# Questions at an acidic, greasy surface: an antibody against a HicB-like antitoxin

How does an antibody hold a surface that is oily and acidic at once? The target is a HicB-like antitoxin domain from Bacteroidota. On its helices, Phe45, Tyr46, Val49 and Leu53 offer greasy and aromatic surface, while Glu34, Glu48 and Asp52 bring negative charge. Alongside runs a strand with Ile26, Asp27 and Gln28, and Trp14 sits on another. A binder must cover the oily patches without leaving the polar groups unsatisfied.

Every structure and ranking here is computed; nothing has been measured in the laboratory.

Target sequence: MTITAIIEQGEDGWLVGQLKEFPAVIDQGKTVEELKQNLLAGLQFYLEVQADLTTQEYAGRTYTQESLVA

The binder is an antibody Fv, with residues numbered sequentially along each chain.

Starting design, heavy then light chain: VH: EVQLVESGGGLVQPGGSLRLSCAASGFGTSNSYQHWVRQAPGKGLEWVAYIEVSGGSTSYADSVKGRFTISADTSKNTAYLQMNSLRAEDTAVYYCARVVYLYLGDKPIIVAYWGQGTLVTVSS VL: DIQMTQSPSSLSASVGDRVTITCRASQSIGNGVAWYQQKPGKAPKLLIYSASILKSGVPSRFSGSRSGTDFTLTISSLQPEDFATYYCQQTYIDSPGTFGQGTKVEIK

A model of the two together, with the target as the first chain:
């Protein structure tokens, strides 16, 4: 799966970016490389929160978990 | 993986100075606040200061205003706590903590990540 | 400034007991509360964030809830590893991260 950053020129030489597929993930950087690293860190945080929320929906329920590695 | 590593603690005499560093990795810069929290021996947790990582806005506890200065270097993903005019009551383990948030709907979800702490001892 | 009033300051309990710890915020902070467990010589460990969200890797016997400005941490069946000091923290955005005074949970 490809994840796409939408990048705009911000103020004072900053770049601002948002993930197309995960619009809650927004960050900034002085270079494209820095911005991409910041967006990936943001994506990891977003996914951790979503995983916690999903697990919470199963509180008090019987379930199993299996890992998928891509 | 996120990581926070404090450094710069040590023994200092009253009236002296120390500079603490907090090296952060695996964090972005938006929606992020860097905090310092301290814990005196046998005491509870006490918030000390924060800096908004991207915007640079700061806040300080009354007990440290005018003596401590928090700063950040976003290019190094590092925050600093400059501690001047140190007193015996400043003796504590100092933790850096990164508070990050995102909006899912109308309410923010807020998570704090912590380092392992660095000891500051202010003694004659 | 927002004050967090935590109670009790200590409690004694046996393995298997249900334990509840409360914090009251001095003003409305939405769900901006985190709960921590701390063992001697260790950094605080995040248990619950945003009042009720269980952090990954934390046992499901821990839960958090909110009623207005009153926040509760519950341990449904206390285990030997749960004897520790617990703190609530106000975590609202761009606000000081003020803490409750702590609750020491001791073995009876």
């Amino acid at each position: 799966m490809t994840i796409t950053a939408i990048i705009e020129q911000g103020e004072d030489g900053w770049l601002v970016g948002q993930l197309k597929e995960f619009p809650a993930v927004i960050d900034q950087g002085k270079t494209v490389e820095e911005l991409k690293q910041n967006l990936l860190a943001g994506l990891q945080f977003y996914l951790e929160v979503q995983a916690d929320l999903t697990t919470q929906e199963y509180a008090g329920r019987t379930y199993t978990q299996e890992s998928l590695v891509a | 993986e996120v990581q926070l590593v404090e450094s710069g603690g040590g023994l200092v005499q009253p009236g002296g100075s120390l500079r603490l560093s907090c090296a952060a990795s695996g964090f972005g810069t938006s929606n992020s606040y860097q905090h310092w929290v301290r814990q005196a021996p046998g005491k509870g947790l006490e918030w000390v200061a924060y800096i908004e990582v991207s915007g640079g806005s700061t806040s300080y506890a009354d007990s440290v205003k005018g003596r401590f200065t928090i700063s950040a270097d976003t290019s190094k993903n590092t925050a600093y706590l400059q501690m001047n005019s140190l007193r015996a009551e400043d003796t504590a383990v100092y933790y850096c903590a990164r508070v990050v948030y995102l909006y899912l709907g109308d309410k923010p979800i807020i998570v704090a990540y912590w380092g392992q702490g660095t000891l500051v001892t202010v003694s004659s | 400034d927002i004050q967090m009033t935590q109670s009790p300051s200590s409690l004694s309990a046996s393995v298997g007991d249900r334990v509840t710890i409360t914090c009251r915020a001095s003003q409305s902070i939405g769900n901006g509360v985190a709960w921590y467990q701390q063992k001697p010589g260790k950094a605080p460990k995040l248990l619950i964030y945003s009042a009720s969200i269980l952090k990954s890797g934390v046992p499901s016997r821990f839960s958090g809830s909110r009623s207005g400005t009153d926040f509760t941490l519950t341990i449904s069946s206390l285990q030997p590893e749960d004897f520790a000091t617990y703190y609530c923290q106000q975590t609202y955005i761009d606000s000081p991260g003020t803490f409750g005074q702590g609750t020491k949970v001791e073995i009876k």

In this first reference, heavy CDR-H1 meets the target's Asp27, heavy CDR-H3 covers Phe45, Tyr46 and Val49, and the light chain meets Asp52, Leu53 and Gln56. Each mutant below is compared with the reference of its moment.

## Lysine in place of heavy Gly28 and light Ser56

Problem: The target is acidic here, so does added positive charge help? Heavy Gly28, in CDR-H1, only grazes the target's Asp27, Asn38 and Ala41. Light Ser56, in CDR-L2, gives a backbone hydrogen bond to Asp52. Lysine replaces both.

Solution: The mutant ranks far worse, and the reference stays. The model finds no trustworthy placement, so there are no new contacts to read. One possibility is that long, charged side chains fit poorly where small residues sat, but the pair cannot say which lysine matters.

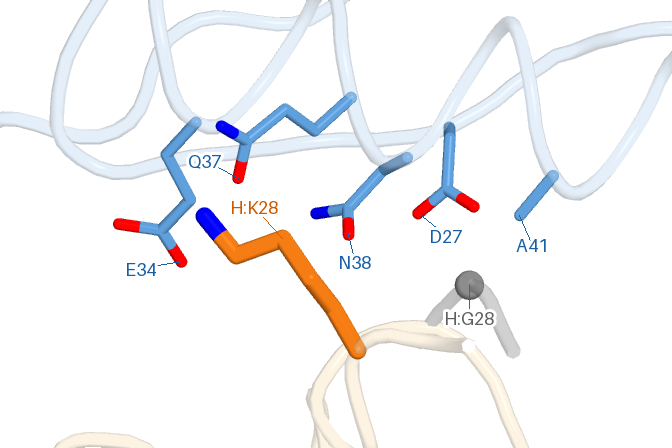
Lysine in place of heavy Gly28, near the target's Asp27, Glu34, Gln37, Asn38 and Ala41; old side chains are gray, new ones orange and target residues blue. The close-ups each come from a single predicted structure, whose polar contacts are dashed; the description keeps to bonds found in a majority of the models.

## Asparagine in place of heavy Val100, aspartate in place of heavy Gly105

Problem: Heavy Val100, in CDR-H3, packs against the target's Phe45. Heavy Gly105, in the same loop, has no lasting contact. What happens when both become polar?

Solution: The modelled interface improves, and this mutant becomes the reference. Asn100 still packs against Phe45, and Asp105 still touches nothing steadily. The contacts therefore do not explain the gain, nor do they divide it between the two substitutions.

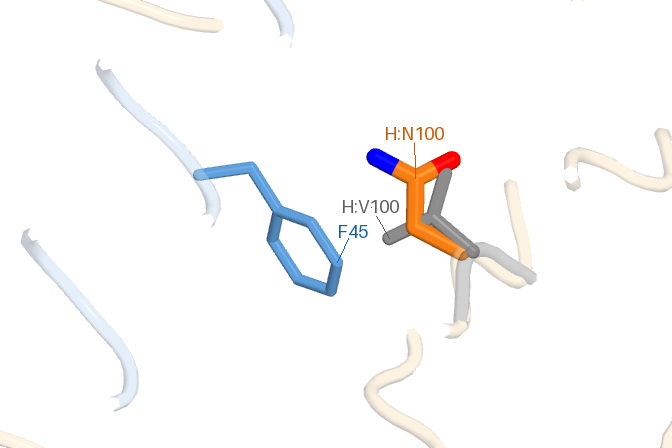
Asparagine in place of heavy Val100, beside the target's Phe45.

## Glutamine in place of heavy Thr29, isoleucine in place of heavy Leu102

Problem: Heavy Thr29, in CDR-H1, hydrogen-bonds to the target's Asp27, through its backbone among others. Heavy Leu102, in CDR-H3, packs on Phe45, Tyr46 and Val49. Can a longer polar side chain and a reshaped greasy one do more?

Solution: Predicted affinity increases, and both substitutions are carried forward. Gln29 keeps the backbone bond to Asp27, adds hydrogen bonds to Gln28 and Glu34, and packs on Trp14. Ile102 gives up Val49 but reaches Ala24, while heavy Leu104 packs on Tyr46. Glutamine's extra length and polarity plausibly help, though the two changes are not separated.

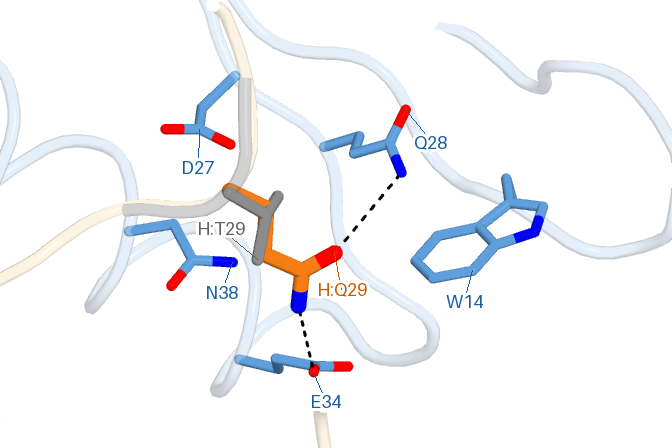
Glutamine in place of heavy Thr29, with the target's Trp14, Asp27, Gln28, Glu34 and Asn38.

## Arginine in place of light Tyr49, valine in place of light Leu54

Problem: Light Tyr49, a framework residue, packs on the target's Asp52 and hydrogen-bonds to it. Light Leu54, in CDR-L2, makes only slight contact with Asp52 and Gln56. Would arginine answer the acid better?

Solution: By the score the mutant is greatly inferior, so the reference holds. Yet Arg49 forms salt bridges with Glu48 and Asp52, and Val54 gains a backbone hydrogen bond to Gln56. Heavy Val2 and Phe27 now pack on Phe45, and Leu104 on Val49, while Ile102 loses Ala24. This contact list, mostly gains, does not account for the fall.

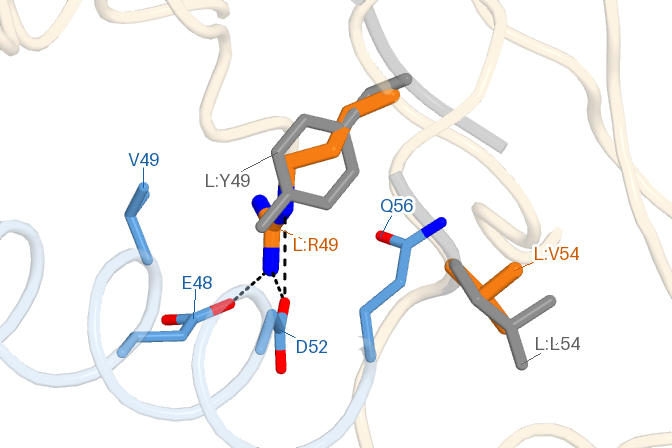
Arginine in place of light Tyr49 and valine in place of light Leu54, near the target's Glu48, Val49, Asp52 and Gln56.

## Glycine in place of light Ser52

Problem: Light Ser52, in CDR-L2, holds the target's Gln56 through a backbone hydrogen bond. Does its side chain matter?

Solution: The prediction barely moves, and the reference is kept. Gly52 makes the same backbone bond to Gln56. That fits a contact that belongs to the backbone, which glycine also has.

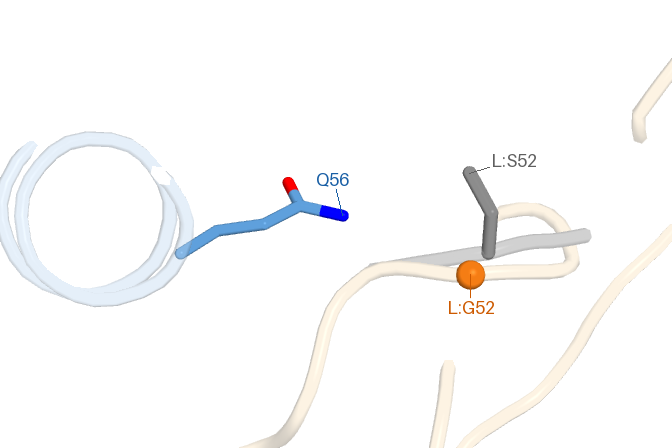
Glycine in place of light Ser52, beside the target's Gln56.

## Arginine in place of heavy Ser30, glutamine in place of light Leu54

Problem: Heavy Ser30, in CDR-H1, packs on the target's Asp27 and hydrogen-bonds to it, partly through its backbone. Light Leu54 still only skims Asp52 and Gln56. Does a large cation beside Asp27 pay off?

Solution: The mutant comes out level with the reference, which therefore stays. Arg30 spreads over Ile26, Asp27 and Gln28, keeps the backbone bond to Asp27 and hydrogen-bonds to Gln28. Gln54 touches as lightly as leucine did. Perhaps the cost of taking water from a charged group offsets the wider contact, but the paired change leaves this open.

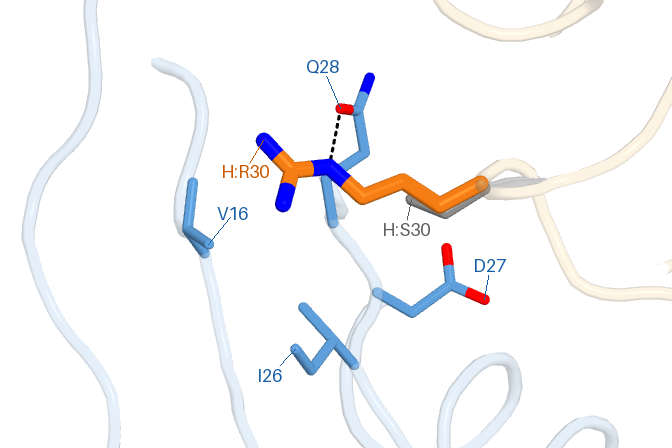
Arginine in place of heavy Ser30, near the target's Val16, Ile26, Asp27 and Gln28.

## Arginine in place of light Tyr49

Problem: What does arginine do here alone, with light Leu54 untouched? The tyrosine it replaces both packs on the target's Asp52 and hydrogen-bonds to it.

Solution: Predicted affinity decreases sharply, and Tyr49 remains in the reference. Arg49 does form a salt bridge with Asp52, so opposite charges meet and the result is still poor. The likely loss is the tyrosine's mix of aromatic surface and polar group. Arginine by itself is enough to cause a large drop.

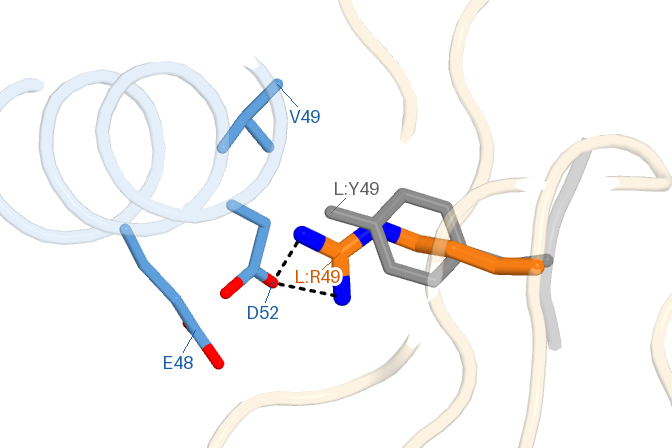
Arginine in place of light Tyr49, near the target's Glu48, Val49 and Asp52.

## Methionine in place of heavy Asn100

Problem: Heavy Asn100 packs on the target's Phe45, an oily aromatic residue. Should a greasy, flexible side chain suit it better?

Solution: The two are nearly tied in the prediction, and asparagine stays. Met100 packs on Phe45 just as Asn100 does. Greasiness at this position seems to count for little, perhaps because either side chain can cover part of the ring.

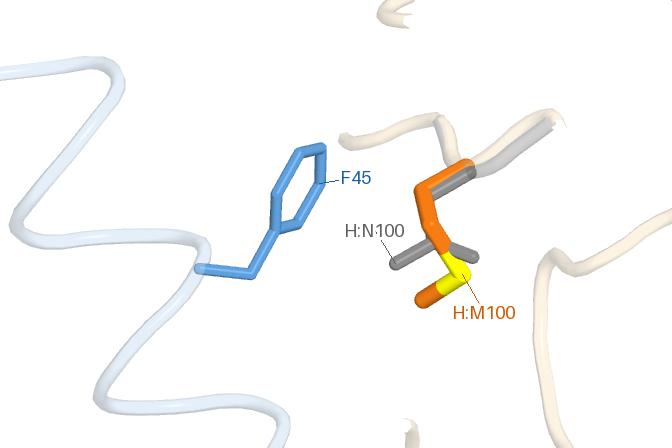
Methionine in place of heavy Asn100, beside the target's Phe45.

## Isoleucine in place of heavy Gln29

Problem: Heavy Gln29 packs on the target's Trp14, hydrogen-bonds to Gln28 and Glu34, and gives a backbone bond to Asp27. Can a purely greasy residue live on the Trp14 contact?

Solution: The mutant falls far behind in the prediction, and the reference is unchanged. Ile29 keeps no lasting contact, and neighboring heavy Ser30 loses its hold on Asp27. Light Leu54 gains a backbone hydrogen bond to Gln56, which does not make up for it. Isoleucine's side chain cannot hydrogen-bond, a plausible handicap among polar partners.

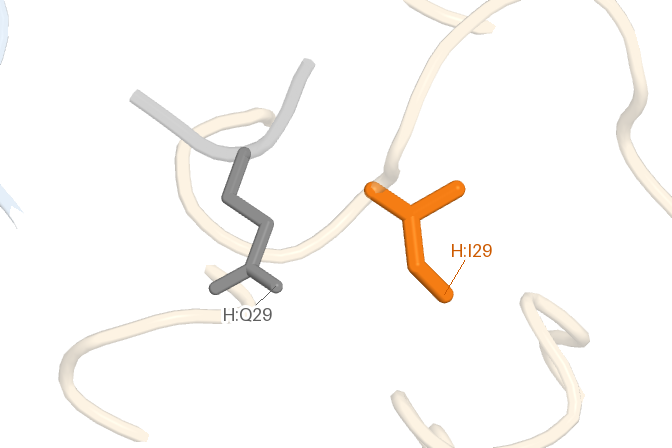
Isoleucine in place of heavy Gln29, where no target residue is close enough to be drawn.

## Tyrosine in place of heavy Gly26, asparagine in place of light Leu54

Problem: Heavy Gly26, at the start of CDR-H1, lightly brushes the target's Ala41, and light Leu54 skims Asp52 and Gln56. Is there room for an aromatic ring at position 26?

Solution: The mutant ranks worse, and neither substitution is kept. Tyr26 packs on Ala41 and Asn54 gains a backbone hydrogen bond to Gln56. Meanwhile heavy Gln29 loses Trp14, Glu34 and its backbone bond to Asp27. The bulk of the ring may disturb the loop, though the light-chain change could also contribute.

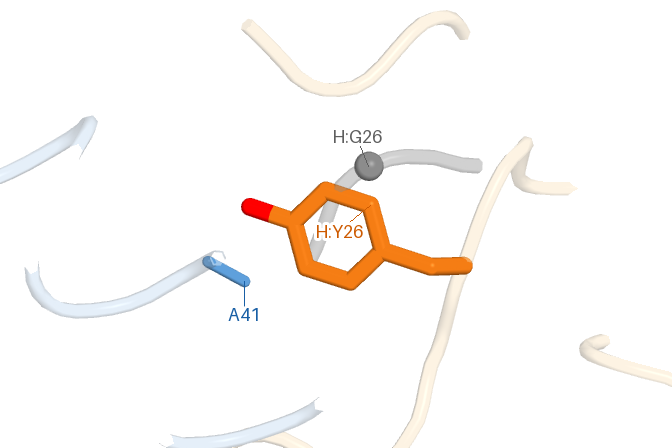
Tyrosine in place of heavy Gly26, beside the target's Ala41.

## Asparagine in place of heavy Gly28 and heavy Tyr113

Problem: Heavy Gly28 only grazes the target's Asp27, Asn38 and Ala41. Heavy Tyr113, in CDR-H3, packs on Phe45 and hydrogen-bonds to Glu48. What does asparagine do at each?

Solution: The modelled interface deteriorates, and the reference stands. Asn28 packs on Ala41 and Gly42, but Asn113 has no steady partner. Heavy Gln29 turns to Asn38 and loses Trp14 and Glu34. Asparagine lacks an aromatic ring to set against Phe45, a likely part of the loss, but the shares remain unknown.

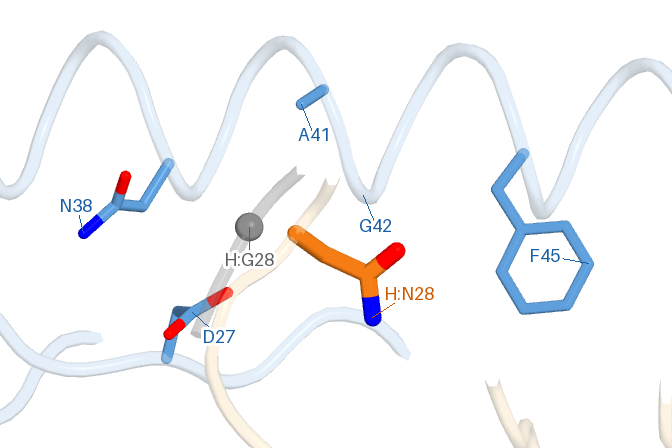
Asparagine in place of heavy Gly28, near the target's Asp27, Asn38, Ala41, Gly42 and Phe45.

## Isoleucine in place of heavy Ser30

Problem: Heavy Ser30 packs on the target's Asp27 and hydrogen-bonds to it, partly through its backbone. Is a greasy side chain welcome beside that acid?

Solution: The mutant is superior by the score and becomes the reference. Ile30 packs on Ile26, Asp27 and Gln28 and keeps the backbone bond to Asp27, while Gln29 now also packs on Gln28. Greasy contact with Ile26, with no charge to strip of water, probably helps. As the only change, Ile30 earns the gain.

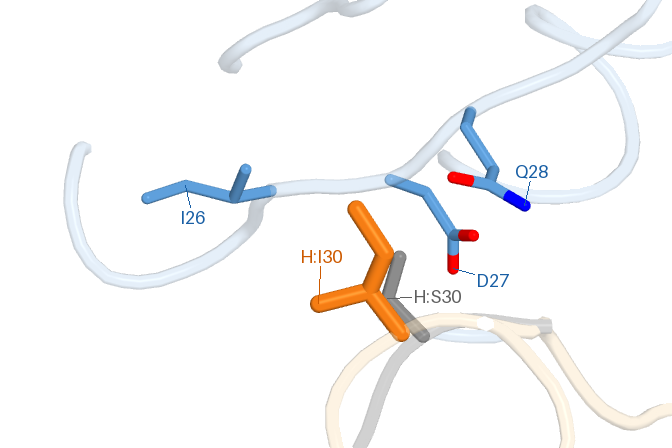
Isoleucine in place of heavy Ser30, with the target's Ile26, Asp27 and Gln28.

## Isoleucine in place of heavy Gln29 and heavy Leu104

Problem: With Ile30 in place, heavy Gln29 packs on the target's Trp14 and Gln28, hydrogen-bonds to Gln28 and Glu34, and keeps its backbone bond to Asp27. Heavy Leu104, in CDR-H3, packs on Tyr46. Do two isoleucines serve as well?

Solution: They do not: the mutant ranks far worse, and the reference remains. The model gives no dependable pose, so new contacts cannot be described. Losing the polar side chain at 29 is a reasonable suspect, while the effect of Ile104 stays hidden.

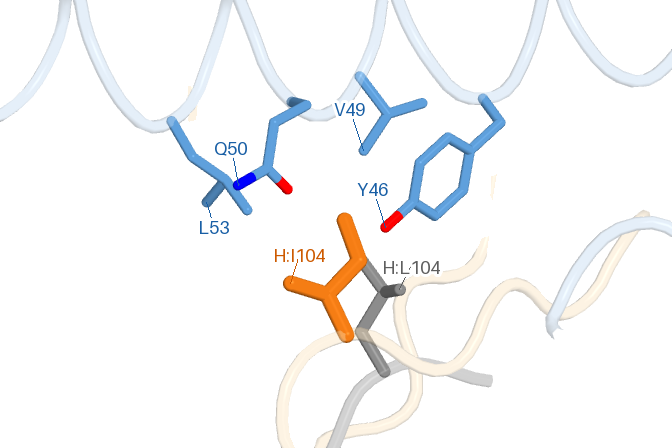
Isoleucine in place of heavy Leu104, near the target's Tyr46, Val49, Gln50 and Leu53.

## Isoleucine in place of heavy Gln29, alanine in place of light Gly32

Problem: Light Gly32, in CDR-L1, has no lasting contact with the target, whereas heavy Gln29 has its full set with Trp14, Asp27, Gln28 and Glu34. Does a small change in the light chain alter what isoleucine does at 29?

Solution: Predicted affinity again decreases by a wide margin, and the reference is retained. No reliable placement emerges for either new residue. The lost hydrogen-bonding side chain at 29 may be to blame; nothing can be said of Ala32 itself.

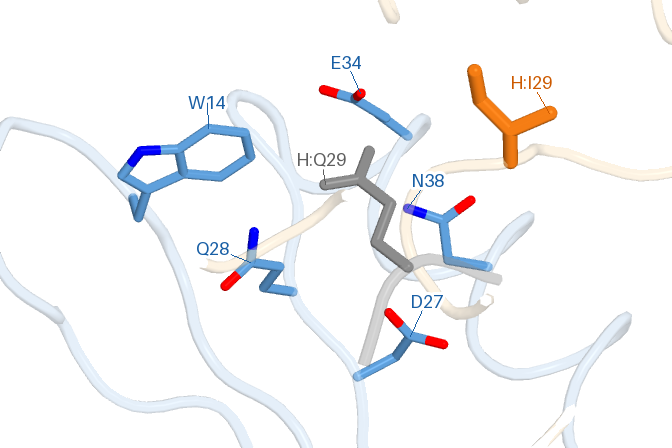
Isoleucine in place of heavy Gln29, in the mutant with light Ala32, near the target's Trp14, Asp27, Gln28, Glu34 and Asn38.

## Isoleucine in place of heavy Gln29, beside Ile30

Problem: Now the substitution stands alone in the Ile30 background. Heavy Gln29 contacts the target's Trp14, Asp27, Gln28 and Glu34. Could a greasy neighbor make isoleucine acceptable?

Solution: The mutant is inferior by a large margin, leaving the reference as it was. Once more the pose is too uncertain to read. Isoleucine at 29 is costly with either serine or isoleucine at 30, which fits a need for a polar side chain.

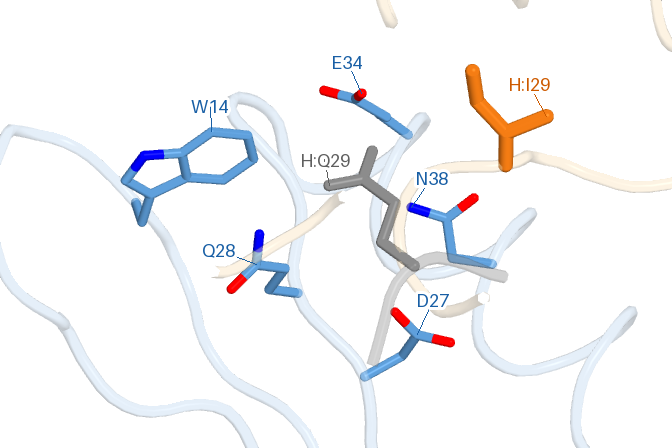
Isoleucine in place of heavy Gln29 as a single change, near the target's Trp14, Asp27, Gln28, Glu34 and Asn38.

## Isoleucine in place of heavy Gln29, aspartate in place of heavy Glu52

Problem: Heavy Glu52, in CDR-H2, makes no steady contact, and aspartate keeps its charge on a shorter side chain. Heavy Gln29 again gives up its bonds to the target's Asp27, Gln28 and Glu34 and its packing on Trp14. Does the pair fare any differently?

Solution: It comes out far behind, and the reference is not replaced. The model offers no firm pose. The missing polar group at 29 is the likelier cause, since isoleucine alone also does badly, but Asp52 of the heavy chain is not tested separately.

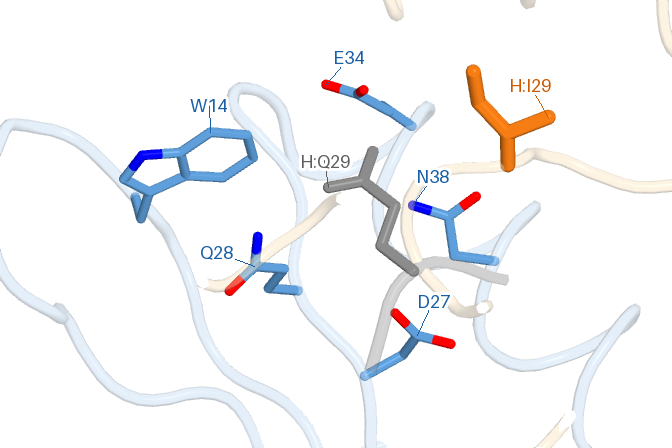
Isoleucine in place of heavy Gln29, in the mutant with heavy Asp52, near the target's Trp14, Asp27, Gln28, Glu34 and Asn38.

## Tryptophan in place of heavy Phe27, asparagine in place of heavy Ile30

Problem: Heavy Phe27, in CDR-H1, lightly touches the target's Asn38 and Ala41. Heavy Ile30 packs on Ile26, Asp27 and Gln28 and gives a backbone bond to Asp27. What do a larger ring and a polar side chain do together?

Solution: The modelled interface deteriorates badly, and the reference survives. Trp27 merely grazes Asn38, and the Asn30 side chain hydrogen-bonds to the backbone of Ile26. Light Lys55 gains a salt bridge with Asp52, but heavy Gln29 loses Trp14 and Glu34, and light Ile53 loses Asp52. Giving up greasy surface at 30 may hurt, though Trp27 shares the blame.

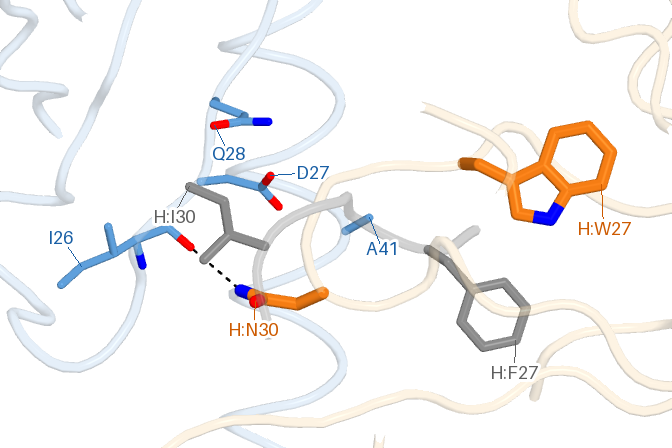
Asparagine in place of heavy Ile30 and tryptophan in place of heavy Phe27, near the target's Ile26, Asp27, Gln28 and Ala41.

## The best design

The overall best is the mutant that brings in heavy Ile30, on top of Gln29, Asn100, Ile102 and Asp105. It ranks far better than the starting design, with a confidently predicted interface.

Final design, heavy then light chain: VH: EVQLVESGGGLVQPGGSLRLSCAASGFGQINSYQHWVRQAPGKGLEWVAYIEVSGGSTSYADSVKGRFTISADTSKNTAYLQMNSLRAEDTAVYYCARVNYIYLDDKPIIVAYWGQGTLVTVSS VL: DIQMTQSPSSLSASVGDRVTITCRASQSIGNGVAWYQQKPGKAPKLLIYSASILKSGVPSRFSGSRSGTDFTLTISSLQPEDFATYYCQQTYIDSPGTFGQGTKVEIK

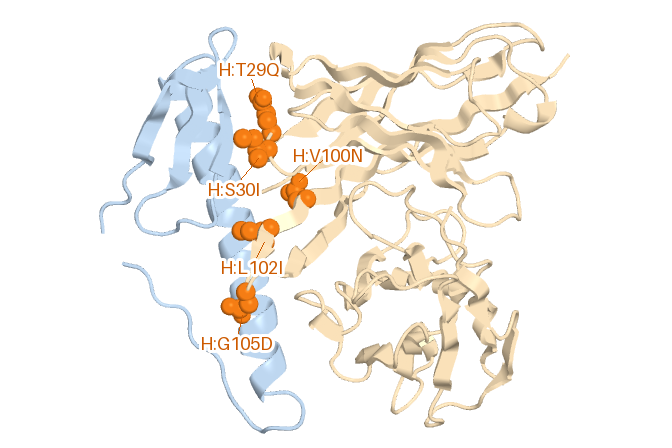
The whole final complex, target pale blue and binder pale orange, with the side chains that differ from the start as orange spheres.

## What this target wants from a binder

The predictions favor a polar, hydrogen-bonding side chain at heavy 29, facing the target's Trp14, Gln28 and Glu34. Glutamine serves there; isoleucine does badly every time, alone or in company. Next door, heavy 30 favors greasy isoleucine against Ile26. Arginine only matches serine there, and asparagine sits in a much poorer mutant, each alongside a second change.

In heavy CDR-H3, greasy residues at 102, 104, 109 and 111 cover Phe45, Tyr46, Val49 and Ala24. Ile102 arrives together with Gln29, so its own worth is unproven. Position 100 accepts asparagine or methionine equally. Tyr113 pairs an aromatic ring with a hydrogen bond to Glu48 and looks worth keeping, though its replacement is tested only alongside another change.

On the light chain, Tyr49 is the clearest residue to keep: arginine there is costly even while pairing with Asp52. Ser52 works through its backbone, so glycine does as well.

The predictions advise against trusting charge attraction alone on this acidic surface. They also urge caution with larger residues at heavy Gly26 and Gly28, where every mutant loses ground, always with a second substitution present.